Interviewer: What is the target?

Designer: A DUF6978 family protein from Lactobacillus, possibly just one domain of it. We are looking at a minibinder against it, and every structure and binding outcome here comes from computation, with nothing measured.

Interviewer: The target sequence is MNLKSNNYVFFLDLNRKGHKRPKCTFQLREKRNKELPLVRIDIIGRPHQNPDGDFKWVNQVVKCPHLHRADFPKYGTHVAVPLLKDNGNFKLSEQDLNNLILCLKKALKFLNVEVALL

The starting binder is LRDLSNNITPEIDLSNRRDGEAEGTVRARSVDGSLEIQVDYRLDREDRLSLEIRELTSGRPASVRLVIPLR

Predicted complex (target, then binder):
Amino acid sequence: MNLKSNNYVFFLDLNRKGHKRPKCTFQLREKRNKELPLVRIDIIGRPHQNPDGDFKWVNQVVKCPHLHRADFPKYGTHVAVPLLKDNGNFKLSEQDLNNLILCLKKALKFLNVEVALL
Amino acid sequence: LRDLSNNITPEIDLSNRRDGEAEGTVRARSVDGSLEIQVDYRLDREDRLSLEIRELTSGRPASVRLVIPLR
């Protein structure tokens, strides 16, 4: 997807929801294309069912944290890339859940994702 | 935390782009005032968007840095 010729304004969404079904999401989206993010990180939320196809995580149900990219070849944001590599001992305290930026920082630090986002 | 959303949606405005580069700063606050952030952003000539996101509301401010390729 080539976005640079006509896209000058973006929204950075930082979302935290609820206490029974907590959600914690970071995304960057074009102002004019509010339904399709360029990048989304779901730190806490529902698992994502990946579609059938020809990629590494085909047909998997991918638990959070996971990453969606608009530039994922062929499938765009329909594919979730898992961000946990090993044992998945990622934990957030109740205090962490009250700080959206701390949640994002802890998730990225634990997941060693810095390089994956560039 | 009943049904209140802690949504913060700062606008990243790259309309001042010059020679393939842009930069800026934006502050945003949630509707209930419980969260305030500052985002320092920079677009380089390789179309990589760097974001430094700082929380301004807590007694111990947290920050995170991200680099997002736009192409």

Where do they meet?

Designer: The binder's first strand pairs with a target strand running from Y8 to R16. Its other strands cover a largely hydrophobic surface that includes target F26, L28 and the helix carrying I101 and L104. Each round is compared with the parent, the best design so far.

Interviewer: Round one is I to V at position 8. What happens?

Designer: Binder I8 makes a backbone hydrogen bond with target L14. With valine, computed binding holds level. V8 keeps the bond and packs against L14, probably fitting because both residues are branched and suit strands. The parent stays.

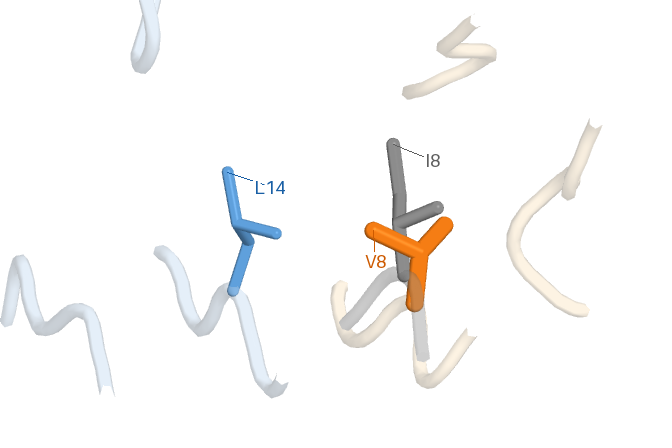
I to V at position 8 near target L14, with the old side chain gray, the new one orange and target residues blue. Dashes in these pictures mark polar contacts in a single prediction; a bond that most other predictions lack is treated as absent in the text.

Interviewer: And L to G at position 51?

Designer: Binder L51, on the fourth strand, rests against target L12. Computed binding goes down sharply, and no reliable pose emerges. Glycine removes the side chain and loosens the backbone, which may undermine the binder's own sheet as well as the contact.

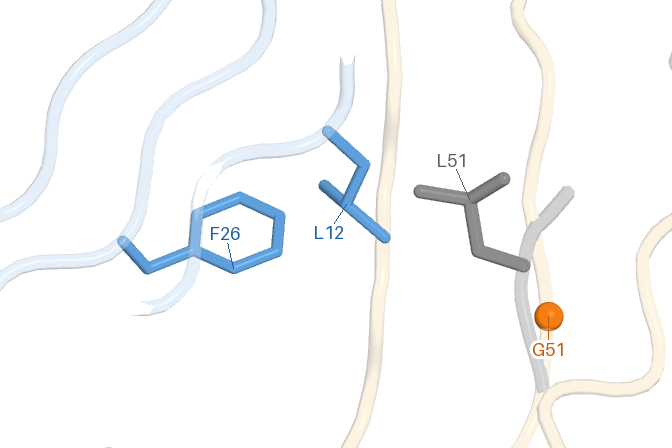
L to G at position 51, overlaid on the parent's pose, with target L12 and F26.

Interviewer: Next come L to Q at position 1, T to V at 9 and V to T at 67.

Designer: Binder L1 grazes target H19, T9 packs on target F11 and hydrogen-bonds to D13, and V67 meets target L118. The predicted effect is neutral. Q1 gains a hydrogen bond to target E94, V9 keeps only the F11 contact, and T67 makes just glancing contacts. Gains and losses may cancel, and none is kept.

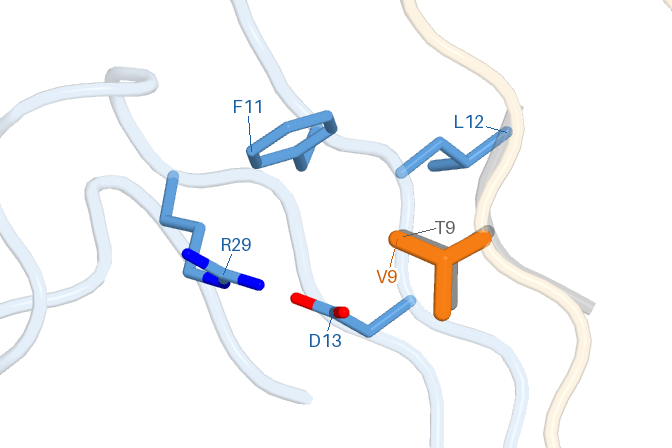
T to V at position 9 with target F11, L12, D13 and R29.

Interviewer: What about I to F at position 8, P to Y at 10 and S to I at 15?

Designer: Binder I8 and P10 pair through the backbone with target L14 and L12, P10 also packing there, while S15 brushes target Y8. This is a far poorer predicted binder, with no trustworthy placement. Two aromatic rings might crowd the paired strands, though no single mutation can be blamed.

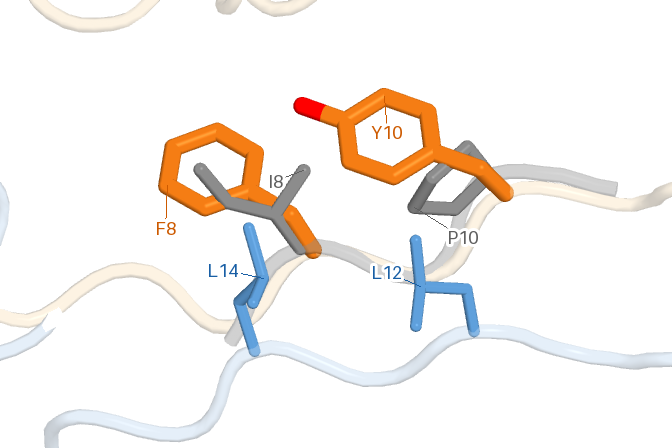
P to Y at position 10 and I to F at 8, with target L12 and L14.

Interviewer: Round five has R to G at position 17 and P to R at 69.

Designer: Binder R17, in a loop, has no lasting target contact, and P69 hardly reaches target L117. Computed binding goes down steeply and the pose becomes uncertain. The contacts don't explain this; the binder's own shape may be disturbed.

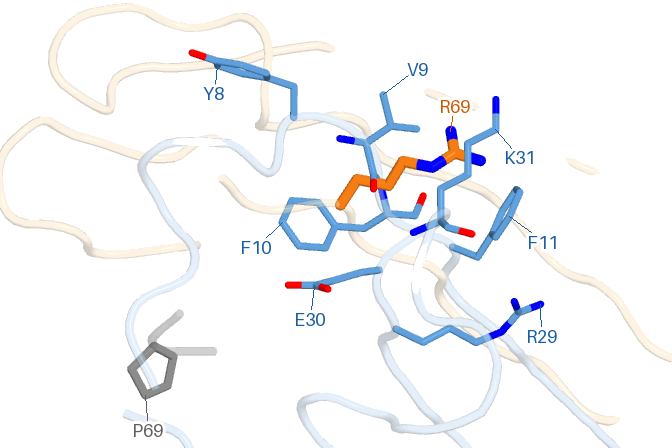
P to R at position 69, overlaid on the parent's pose, with target Y8 to F11 and R29 to K31.

Interviewer: How does I to L at position 53 fare?

Designer: Binder I53, on the fourth strand, sits against target L12, F26 and I101. Computed binding goes up, making this the new parent. L53 retains F26 and I101, while binder E55 gains packing on target N99 and binder V64 on target I101. Leucine branches farther from the backbone, which may let the sheet settle against the helix.

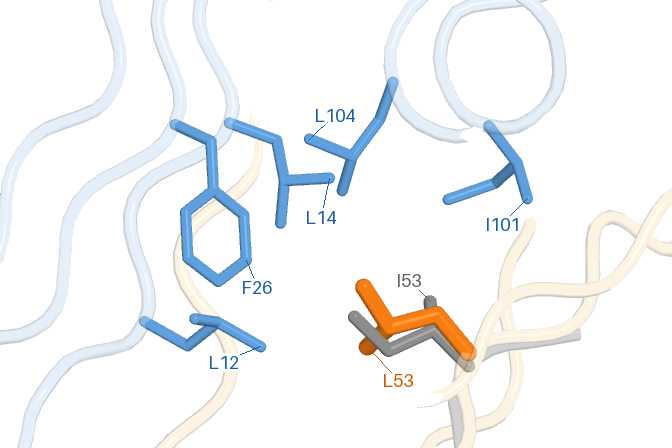
I to L at position 53 with target L12, L14, F26, I101 and L104.

Interviewer: Then I to L at position 12, with L to R at 14?

Designer: Binder I12 pairs with target F10 and packs on target L12. Binder L14 pairs with target Y8 and lies against Y8 and F10. The predicted effect is strongly negative, leaving no dependable pose. A charge among those aromatic rings is a plausible cause, but the mutations aren't separated.

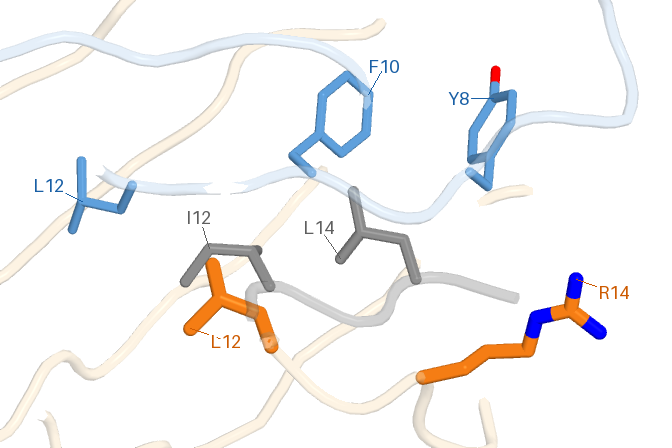
L to R at position 14 and I to L at 12, overlaid on the parent's pose, with target Y8, F10 and L12.

Interviewer: What does N to Y at position 6 do?

Designer: Binder N6 pairs with target R16 and packs against it. Computed binding is about unchanged. Y6 preserves both contacts and reaches target L100, but that extra packing apparently adds little in this arrangement. The parent stands.

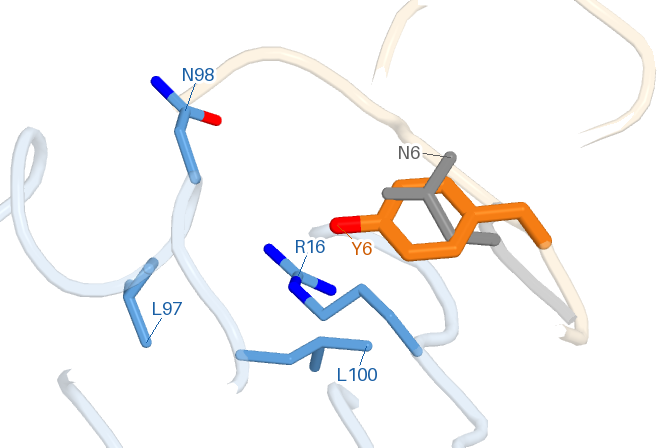
N to Y at position 6 with target R16, L97, N98 and L100.

Interviewer: And I to E at position 68?

Designer: Binder I68, on the fifth strand, touches target L28. The variant is a much poorer predicted binder and cannot be placed with confidence. Burying a carboxylate against leucine probably costs water contacts that nothing replaces.

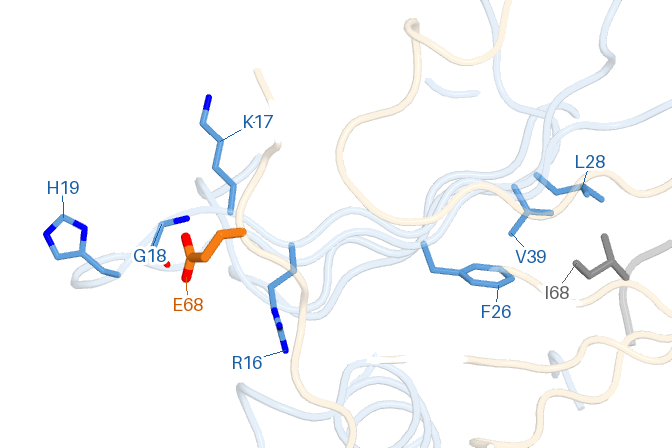
I to E at position 68, overlaid on the parent's pose, with target residues including F26, L28 and V39.

Interviewer: Round ten combines N to Y at position 6, N to T at 7 and L to R at 35.

Designer: Binder N6 pairs with target R16, N7 packs on target N15, and L35, in a loop, on target L100. The predicted effect is positive, and all three carry forward. Y6 again reaches L100, T7 adds a hydrogen bond to N15, and R35 just skims target N98. Tyrosine alone was neutral, so the gain seems to need at least one of the others. Perhaps Y6 takes over L100 from the departing leucine.

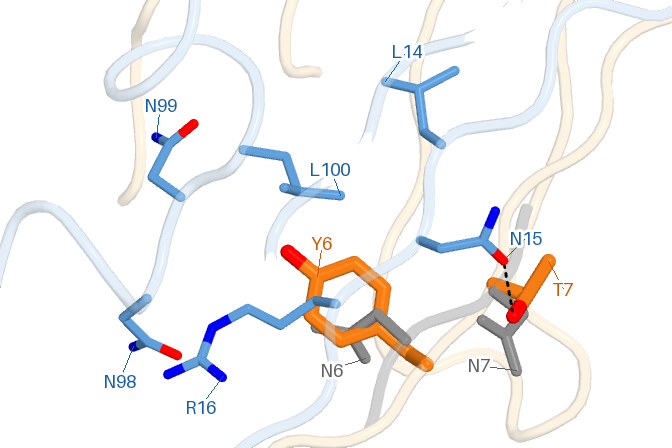
N to Y at position 6 and N to T at 7, with target L14, N15, R16 and N98 to L100.

Interviewer: Next are L to V at position 4, L to Q at 53 and R to Q at 60.

Designer: Binder L4 packs on target R16 and N98, L53 on target L12, F26 and I101, and R60 makes a backbone hydrogen bond to target N99. Computed binding goes down a long way. V4 pairs with target G18, Q53 only grazes its hydrophobic neighbours, and Q60 has no persistent contact. A polar amide in that greasy patch is my main suspect, though it isn't isolated.

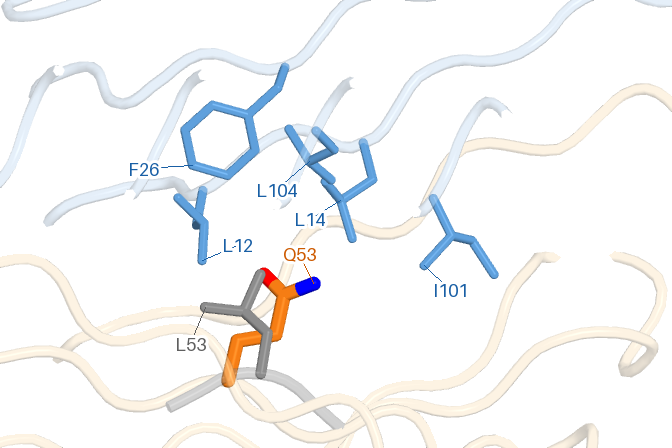
L to Q at position 53 with target L12, L14, F26, I101 and L104.

Interviewer: What about P to L at position 10 and I to L at 12?

Designer: Binder P10 pairs with and packs on target L12, as I12 does with target F10. The result is a better predicted binder and becomes the parent. The pose shifts, sliding the strand pairing by two residues. Binder L10 now pairs with target F10, binder L12 with target Y8, and both pack on F10. Binder Y6 moves from target R16 to L14, and the binder's first three residues engage target R16 and K17. Proline lacks a backbone NH, so replacing it may permit the new pairing, but the two mutations share the credit.

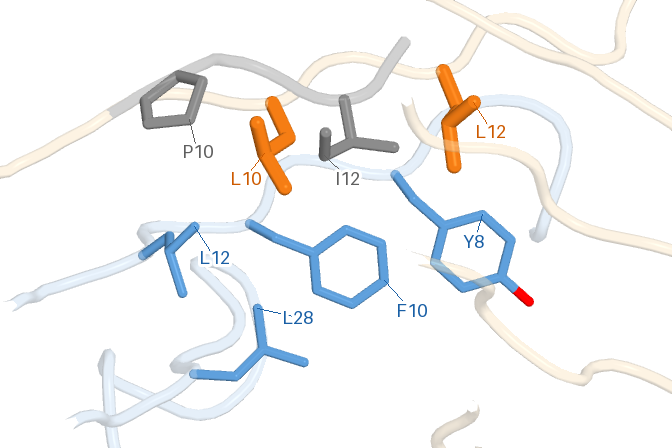
P to L at position 10 and I to L at 12, with the old binder overlaid on the new pose, near target Y8, F10, L12 and L28.

Interviewer: Then D to P at position 3 and I to R at 68?

Designer: Binder D3 packs on target K17 and hydrogen-bonds to the backbone of G18. Binder I68 nestles among target L28, V39 and L117. The predicted effect is heavily negative, with no convincing pose. Together with the earlier glutamate, this suggests position 68 dislikes either charge, although the proline could contribute.

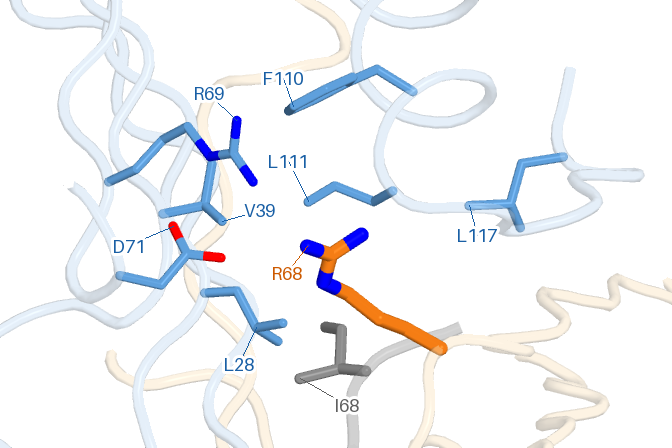
I to R at position 68 with target residues including L28, V39 and L117.

Interviewer: Round fourteen brings L to S at position 14, L to N at 51 and E to D at 55.

Designer: Binder L14 now pairs with target N6 and packs on N6 and Y8. L51 scarcely meets target F26, and E55 lies against target N99 and I101. Computed binding goes down drastically, and the placement is unreliable. All three lose nonpolar surface, which could weaken the interface or the fold.

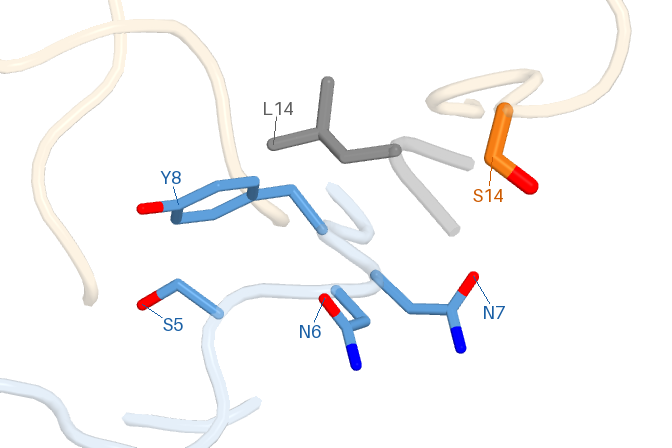
L to S at position 14, overlaid on the parent's pose, with target S5 to Y8.

Interviewer: And Y to N at position 6?

Designer: Binder Y6 pairs with target L14 and packs on L14 and L100. Restoring asparagine gives a far poorer predicted binder. The strand slips back, with binder N6 opposite target R16, and the binder's first residues lose their contacts with R16 and K17. The ring, neutral in the old pairing, appears to anchor the new one.

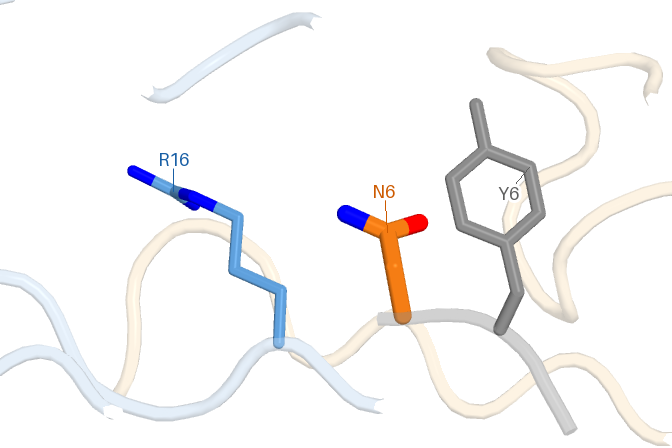
Y to N at position 6, with the old binder overlaid on the new pose, near target R16.

Interviewer: How about S to Q at position 15, R to I at 60 and R to S at 71?

Designer: Binder S15 brushes target N6, and R71 has no regular partner. R60 packs on target Q95, makes a backbone hydrogen bond to N99 and sits near the like-charged K106. Computed binding barely moves, so the parent remains. Q15 and S71 stay peripheral, and I60 keeps the N99 bond. Lost packing may offset the relief from repulsion.

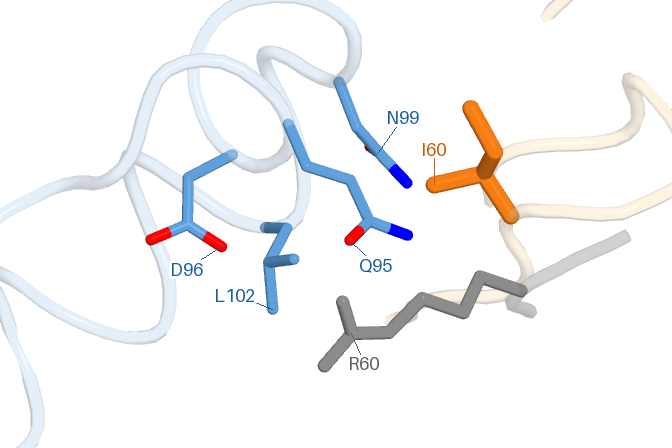
R to I at position 60 with target Q95, D96, N99 and L102.

Interviewer: What does S to N at position 63 do?

Designer: Binder S63 lightly touches target I101 and K105. The predicted effect is negligible, and the mutation isn't kept. N63 is just as marginal, so either polar residue seems to fit.

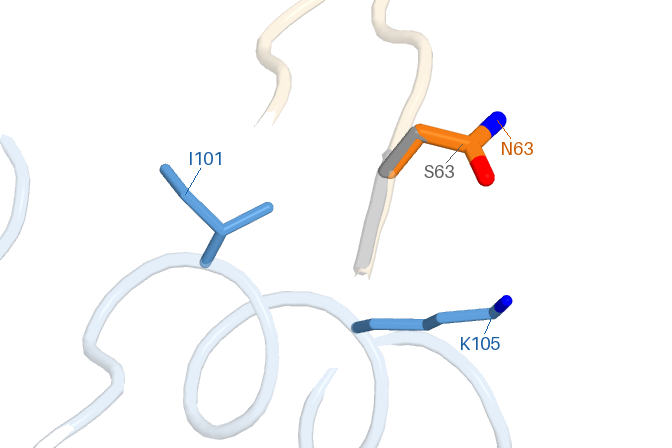
S to N at position 63 with target I101 and K105.

Interviewer: Which design is best overall?

Designer: The one from round twelve, a far better predicted binder than the start, with a confidently modelled interface. It carries Y6, T7, L10, L12, R35 and L53, and reads LRDLSYTITLELDLSNRRDGEAEGTVRARSVDGSREIQVDYRLDREDRLSLELRELTSGRPASVRLVIPLR

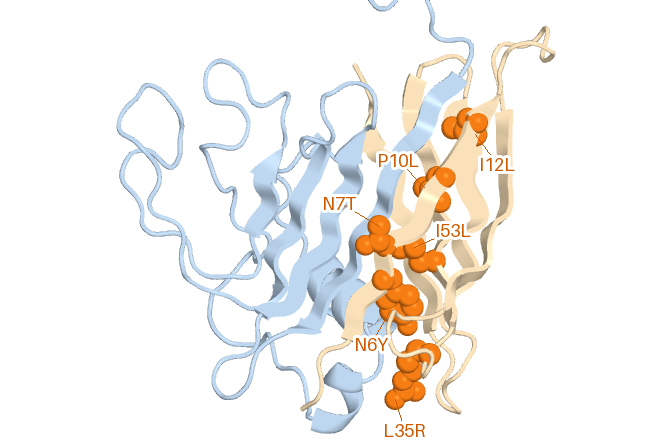
The final complex, with the target pale blue, the binder pale orange and side chains that differ from the start as orange spheres.

Interviewer: So what does this target want from a binder?

Designer: The predictions favor a long, proline-free strand paired with target N6 to R16. They favor an aromatic ring at binder position 6, against target L14 and L100, and leucines at binder 10, 12 and 14, covering target F10 and Y8. Across the sheet, they prefer leucine at binder 53, against target F26 and I101, and a hydrophobic side chain at binder 68, among target L28, V39 and L117. Binder positions 15, 60, 63 and 71 look tolerant of the changes tried.

They argue against charge at binder 68, glycine at 51 and asparagine at 6 once the strand has shifted. Polar residues at binder 14, 51 and 53 also look risky, though those appear only alongside other mutations.